# Antibody Fv variants against the translation factor SUI1 homolog

The target was the eukaryotic protein translation factor SUI1 homolog.

Target sequence: MVDSDIQIPTSFDPFAEAEITDATGSTKEYVHIRIQQRNGRKSLTTVQGLKKELSYDKILKDLKKALCCNGTVVNDKELGKVIQLQGDQRKNVSTFIVQAGIVKKDQIKVHNF

Starting Fv, with heavy (HC) and light (LC) chains each numbered sequentially: VH: EVQLVQSGAEVKKPGASVKVSCKASGYTFTFFVMHWVRQAPGQGLEWIGGIYLYLGKPIYRRKFQGRVTMTADTSTSTVYMELSSLRSEDTAVYYCARAYYDYFDYWGQGTLVTVSS VL: DVQVTQSPSSLSASVGDRVTITCRSSQSLKDRNGDNLLSWYLHKPGKAPQLLIYEASNLASGVPDRFSGSGSGTDFTLTISSLQPEDFATYYCMQSYVSPYTFGQGTKVEIK

Computed backbone of the complex, before any changes:
């Protein structure tokens, strides 16, 4: 139909790269979004498995602004850098990082723990 | 209350460029991705690309790579699509479309671009 | 590129008829979460396209419930249970599983 033109790629395409890098991408092929519920305390949302090349401080800053919440980056010896956000932000952060172009929707695993 | 209002029709000669605007209102502009889709006369819909407004980062269909530029002005909630080196086959109605995830929930009214020699 | 092919290309029907349009993809559109990344749009001449169905089977906000979507993987169906005068239009499916996003060739529904 309309896909006969040939283009020489000169820049990163997150959609194309996400398909190609699936075998060599992030740890276990997923970004994990989890909820930590504590008795009598605000819940925390964690984001694990974003690519190491990304600026976690910039991503955190943008997440805090877009979601109007507090947060921090912690370094875990086993998990690497983990973004923590105040409250149950599972849906909001997954929507944000997909619509921002950081990950594909199906590279995200949202946990109900 | 969500509205996408596009600029008016354009007539261009082959080799020229066109810049179509799409002004958004009724929602938080940077939270949604804006895409562009066109329809040539007697043809179906064709996806051109999109721009992740939060990052200001465009993604283009390969056939338009090198000829299309998508930009945004957050202060006016306006997205622009510029298509250069116009050919007669670029004659089409061009639509902006707001995406939630990967589906287009609101569309602009369309902008007819006519390329004639 | 992923190809999506609609059937039929056009049809004529009367008000009150049940109309079925199919969309077949060259590969599965089911993502790792089990979501089918296919959407349906209605387009009338001189008007903006309108989202009808997202993720194969979810009715978009404000769309009448005479519209429904079904299917999974490679085969998808849009159904209009009782055709109304405002439903004559061209209908498009779109896959958004992988870039580039691609539309079916369209199905023109004519009411006579």
């Amino acid at each position: 139909m309309v896909d006969s033109d040939i283009q020489i790629p000169t820049s990163f395409d997150p959609f194309a790269e996400a398909e190609i890098t699936d075998a060599t991408g992030s740890t276990k092929e997923y970004v994990h979004i989890r909820i930590q519920q504590r008795n009598g305390r605000k819940s925390l949302t964690t984001v694990q498995g974003l690519k190491k090349e990304l600026s976690y401080d910039k991503i955190l800053k943008d997440l805090k602004k877009a979601l109007c919440c507090n947060g921090t980056v912690v370094n875990d010896k086993e998990l690497g850098k983990v973004i923590q956000l105040q409250g149950d932000q599972r849906k909001n952060v997954s929507t944000f990082i997909v619509q921002a172009g950081i990950v594909k929707k199906d590279q995200i695993k949202v946990h109900n723990f | 209350e969500v509205q996408l209002v596009q600029s008016g029709a354009e007539v261009k000669k082959p080799g020229a460029s066109v810049k179509v605007s799409c002004k958004a209102s009724g929602y938080t502009f940077t939270f949604f991705v804006m895409h562009w889709v066109r329809q040539a006369p007697g043809q179906g819909l064709e996806w051109i690309g999109g721009i992740y407004l939060y990052l200001g980062k465009p993604i283009y269909r390969r056939k338009f790579q090198g000829r299309v530029t998508m930009t945004a002005d957050t202060s006016t909630s306006t997205v622009y699509m510029e298509l250069s080196s116009l050919r007669s086959e670029d004659t089409a109605v061009y639509y902006c479309a707001r995406a939630y995830y990967d589906y287009f929930d609101y569309w602009g009214q369309g902008t007819l671009v006519t390329v004639s020699s | 590129d992923v190809q999506v092919t609609q059937s039929p290309s056009s049809l004529s029907a009367s008000v009150g008829d049940r109309v079925t349009i199919t969309c077949r993809s060259s590969q599965s559109l089911k993502d790792r979460n089990g979501d089918n990344l296919l959407s349906w749009y209605l387009h009338k001449p001189g008007k903006a396209p309108q989202l009808l169905i997202y993720e194969a089977s979810n009715l978009a906000s404000g769309v009448p419930d005479r519209f429904s979507g079904s299917g999974s993987g490679t085969d998808f169906t849009l159904t209009i249970s009782s055709l109304q005068p405002e439903d004559f239009a061209t209908y498009y499916c779109m896959q958004s599983y992988v870039s580039p996003y691609t539309f079916g060739q369209g199905t023109k529904v004519e009411i006579k």

All structures, gains, losses and neutral effects described here were computed rather than measured.

## 1. HC F32G with HC Y101G

The double mutation HC F32G and HC Y101G scored about level with the starting design and was not kept. In CDR-H3, HC Y101 had hydrogen-bonded to target T95 and packed against T95, V98 and K105, whereas glycine made no lasting contact. In CDR-H1, HC F32 had only grazed target Q99, and G32 formed a backbone-to-backbone hydrogen bond with it as the pose shifted. Gain and loss may have cancelled, but neither mutation was tested alone.

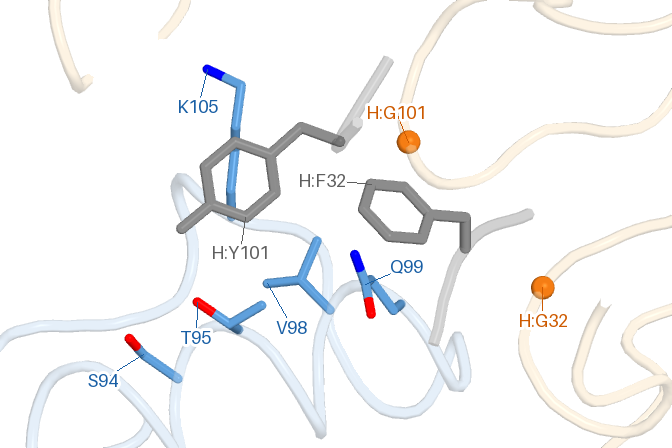
HC F32G and Y101G near target T95, V98, Q99 and K105, with old side chains gray, new ones orange and target residues blue. Each close-up shows one of several predicted models, with close polar atoms joined by dashes; the text counts only contacts that most of the models share.

## 2. HC Y54A

HC Y54A was predicted to bind far worse than the starting design. This CDR-H2 tyrosine had hydrogen-bonded to target D62 and lain against D62, F96 and A100. The alanine variant could not be placed reliably, perhaps because a methyl group was too small to cover that partly hydrophobic patch.

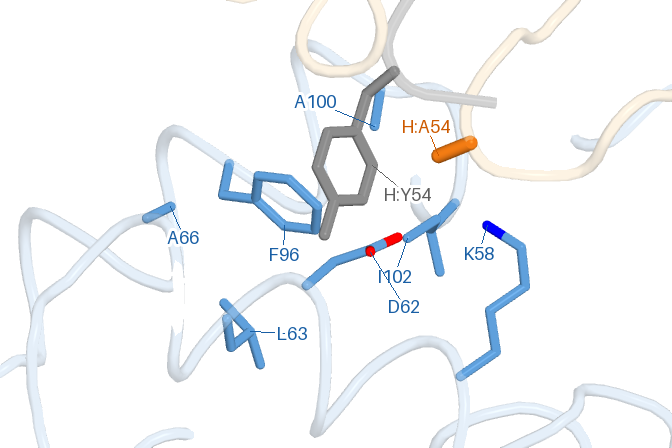
HC Y54A beside target D62, F96 and A100.

## 3. HC Y54V

With HC Y54V, the score was essentially unchanged, so the starting design was retained. Valine lost the hydrogen bond to target D62 but still packed against D62, F96 and A100, and its backbone bonded to target K58. The shifted pose also brought HC F31, V33 and L55 against target Q99, A100 and I59, respectively. Preserved packing and these added contacts probably offset the lost bond.

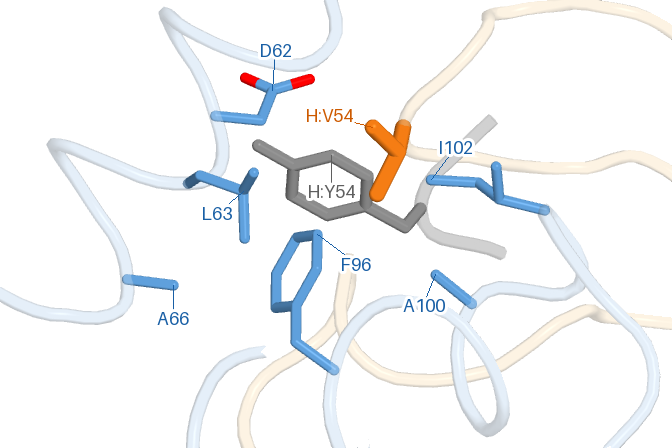
HC Y54V with target D62, F96, A100 and I102.

## 4. LC D35S

LC D35S made little difference to predicted binding and was not carried forward. The CDR-L1 aspartate had formed a salt bridge with target K105, while serine found no stable partner in the altered pose. The bridge appeared dispensable, possibly because LC E55 had also paired with that lysine.

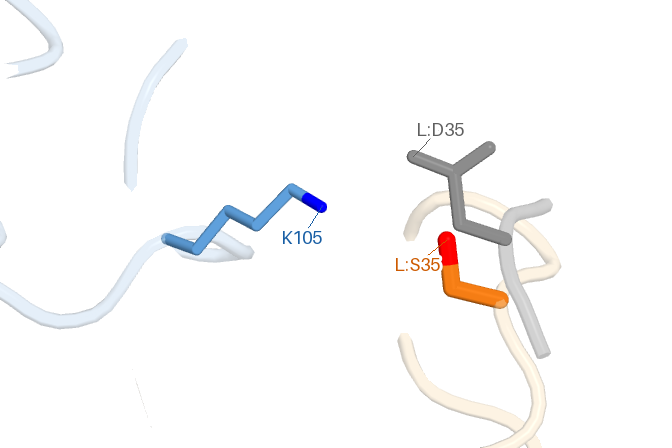
LC D35S and target K105.

## 5. LC Y97L

The LC Y97L variant was comparable to the starting design by the score and was set aside. Although the pose moved, neither residue at this CDR-L3 position made sustained contact with the target, consistent with the neutral result.

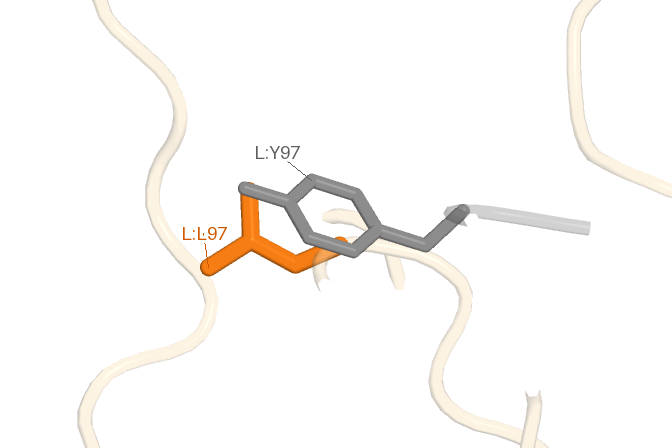
LC Y97L, with no target residue near enough to be drawn.

## 6. HC Y52P

HC Y52P was far inferior to the starting design by the score. In CDR-H2, the tyrosine had rested against target F15, A100 and G101, and no dependable pose emerged with proline. Losing the aromatic surface was a likely cause, and proline may also have distorted the loop.

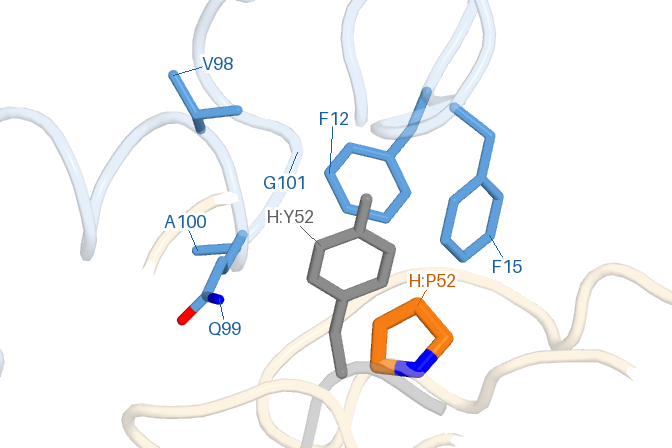
HC Y52P near target F12, F15, A100 and G101.

## 7. HC Y52H

Predicted binding was worse with HC Y52H, and the starting design remained the best design so far. The variant's placement was uncertain, so its contacts could not be assigned. Histidine's smaller, more polar ring was presumably a poor substitute for tyrosine against target F15, A100 and G101.

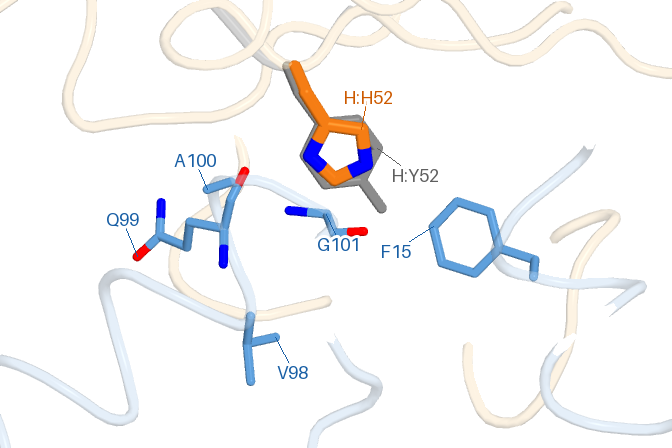
HC Y52H, laid onto the earlier design's pose, near target F15, A100 and G101.

## 8. HC F31Y

HC F31Y was predicted to bind far better than the starting design and became the best design so far. The CDR-H1 phenylalanine had packed against target T95. In a shifted pose, tyrosine instead lay against target D62 and F96 and hydrogen-bonded to D62. HC Y54 also gained a hydrogen bond to the backbone of target K58 and contact with I59, while HC Y101 reached target Q99. The added hydroxyl, a good donor for a carboxylate, plausibly anchored an arrangement that suited the other heavy-chain loops as well.

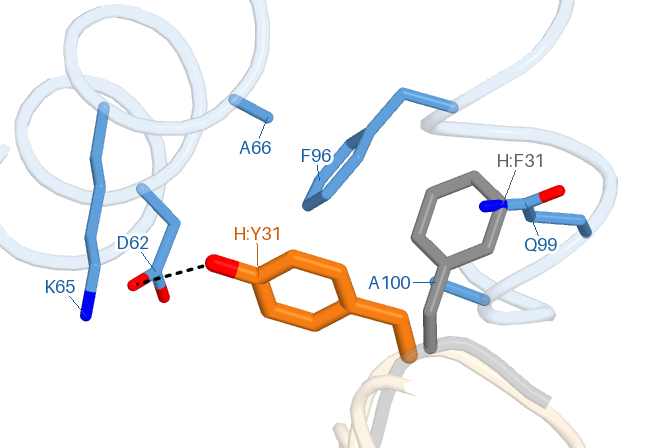
HC F31Y, with the old binder laid onto the new pose, near target D62, K65, A66 and F96.

## 9. HC Y54F

Added to the HC F31Y design, HC Y54F was far inferior by the score and was rejected. The tyrosine had hydrogen-bonded to target D62 and the K58 backbone while packing among I59, D62, F96, A100 and I102. Phenylalanine, which lacks only the hydroxyl, gave no reliable pose. This suggested that a ring here needed polar anchoring. Valine had been tolerated without a hydroxyl, but it has a different shape and was tested before HC F31Y.

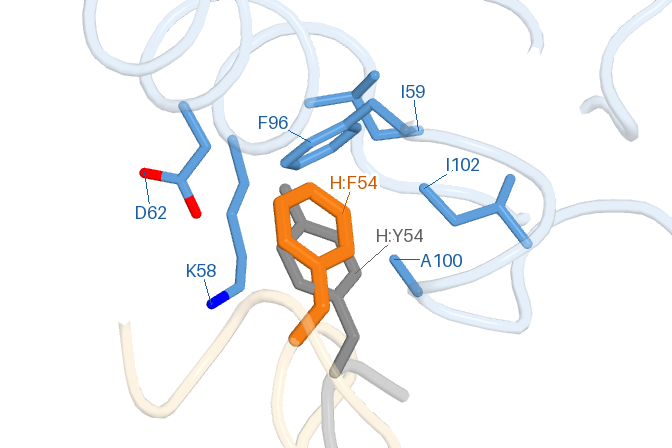
HC Y54F among target K58, I59, D62, F96, A100 and I102.

## 10. LC S99Y

LC S99Y was superior by the score to the HC F31Y design and was carried forward. The CDR-L3 serine had made no persistent contact, whereas tyrosine brushed target I6, D13 and F15 in an adjusted pose. The larger side chain may have helped by reaching the target's N-terminal segment, although such light contacts did not fully explain the gain.

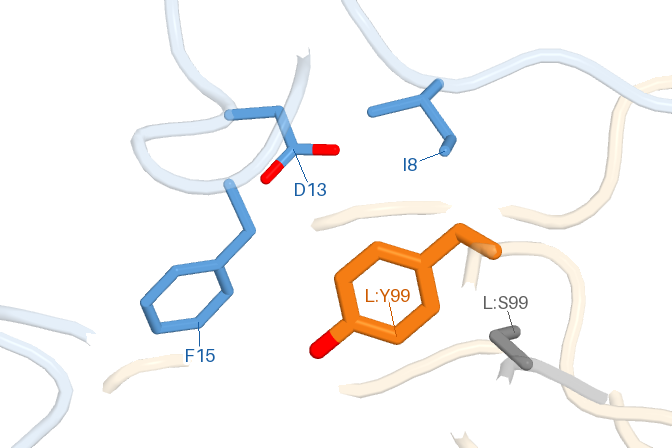
LC S99Y near target I8, D13 and F15.

## 11. HC P58T with LC Y97H

Together, HC P58T and LC Y97H gave better predicted binding than the best design so far, and both were kept. Neither original residue had engaged the target steadily. After the pose shifted, HC T58 in CDR-H2 hydrogen-bonded to the backbone of target I6, and the backbone of LC H97 in CDR-L3 bonded to target K104. Threonine offers a hydroxyl and a backbone amide hydrogen that proline lacks, but the gain could not be assigned to either mutation alone.

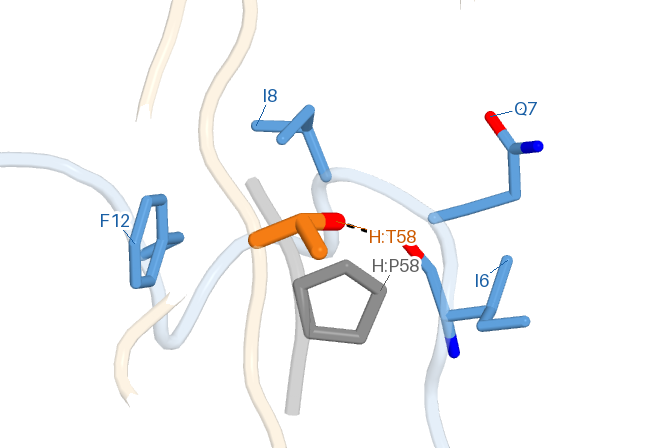
HC P58T beside target I6, Q7, I8 and F12.

## 12. LC R32Q

LC R32Q was predicted to bind worse than variant 11 and was dropped. The CDR-L1 arginine had formed a salt bridge with target D106 and packed against K28, D106 and Q107. Glutamine retained packing and backbone-mediated hydrogen bonds with target D106 and added a bond to Y30, but lost the salt bridge and the other packing. The pose change also separated HC I59 from target F12. Arginine's charge and reach therefore seemed to outweigh the new hydrogen bond.

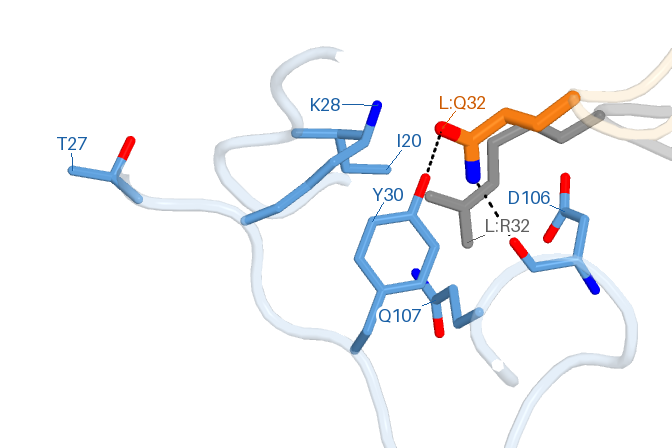
LC R32Q with target K28, Y30, D106 and Q107.

## 13. LC D31Y

By the score, LC D31Y was inferior to variant 11, which stayed in place. The CDR-L1 aspartate had sat against target D106 despite their like charges. Tyrosine instead packed against target K105 and hydrogen-bonded to its backbone.

As the pose moved, HC Y31 gained contact with target K65 and A66 and traded its backbone bond with A100 for one with Q99. HC F32 lost its packing against target Q99, and HC Y54 parted from target I59. This heavy-chain rearrangement may have cost more than relieving the repulsion gained.

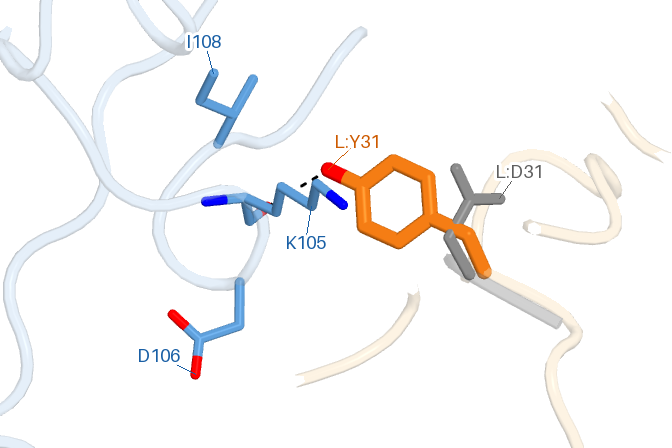
LC D31Y, with the old binder laid onto the new pose, near target K105, D106 and I108.

## 14. HC Y54S

HC Y54S was predicted to bind far worse than variant 11 and was not kept. Serine hydrogen-bonded to target D62 and, through its own backbone, to K58, but lost the tyrosine's packing against target K58, I59, D62, F96, A100 and I102. In the shifted pose, HC Y31 lost its bond and packing with target D62, and HC I59 left target F12. New contacts from HC Y31, L53 and L55 to target A66, K58 and L54, respectively, did not compensate. Hydrogen bonding without nonpolar bulk thus appeared insufficient here.

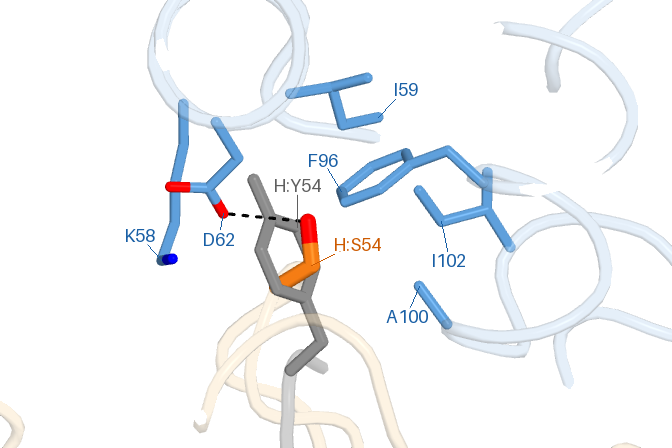
HC Y54S among target K58, I59, D62, F96, A100 and I102.

## Overall result and preferences of the target

Variant 11 was the best overall and far superior to the starting design by the score. It carried HC F31Y, HC P58T, LC Y97H and LC S99Y, and its interface was modelled with confidence.

Final sequence: VH: EVQLVQSGAEVKKPGASVKVSCKASGYTFTYFVMHWVRQAPGQGLEWIGGIYLYLGKTIYRRKFQGRVTMTADTSTSTVYMELSSLRSEDTAVYYCARAYYDYFDYWGQGTLVTVSS VL: DVQVTQSPSSLSASVGDRVTITCRSSQSLKDRNGDNLLSWYLHKPGKAPQLLIYEASNLASGVPDRFSGSGSGTDFTLTISSLQPEDFATYYCMQSHVYPYTFGQGTKVEIK

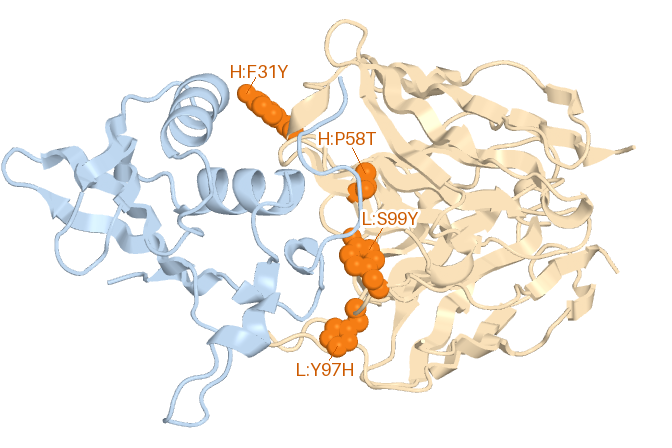
The final complex, with the target pale blue, the binder pale orange and side chains that differ from the start as orange spheres.

The predictions favored tyrosines at HC 31 and HC 54, where each combined a hydrogen bond to target D62 with packing around F96. They also favored tyrosine at HC 52, which finally lay against target F12 and G101, and arginine at LC 32, opposite target D106. Tyrosine was preferred to serine at LC 99, ending against target P14, while HC T58 and LC H97 were supported only as a pair.

The changes to avoid, by these predictions, were alanine, serine or phenylalanine at HC 54, proline or histidine at HC 52, glutamine at LC 32 and tyrosine at LC 31. Valine at HC 54 and serine at LC 35 were tolerated in the starting design but offered no advantage. Above all, the models favored side chains that could cover the nonpolar surface around target F96 while also hydrogen-bonding to the neighboring D62.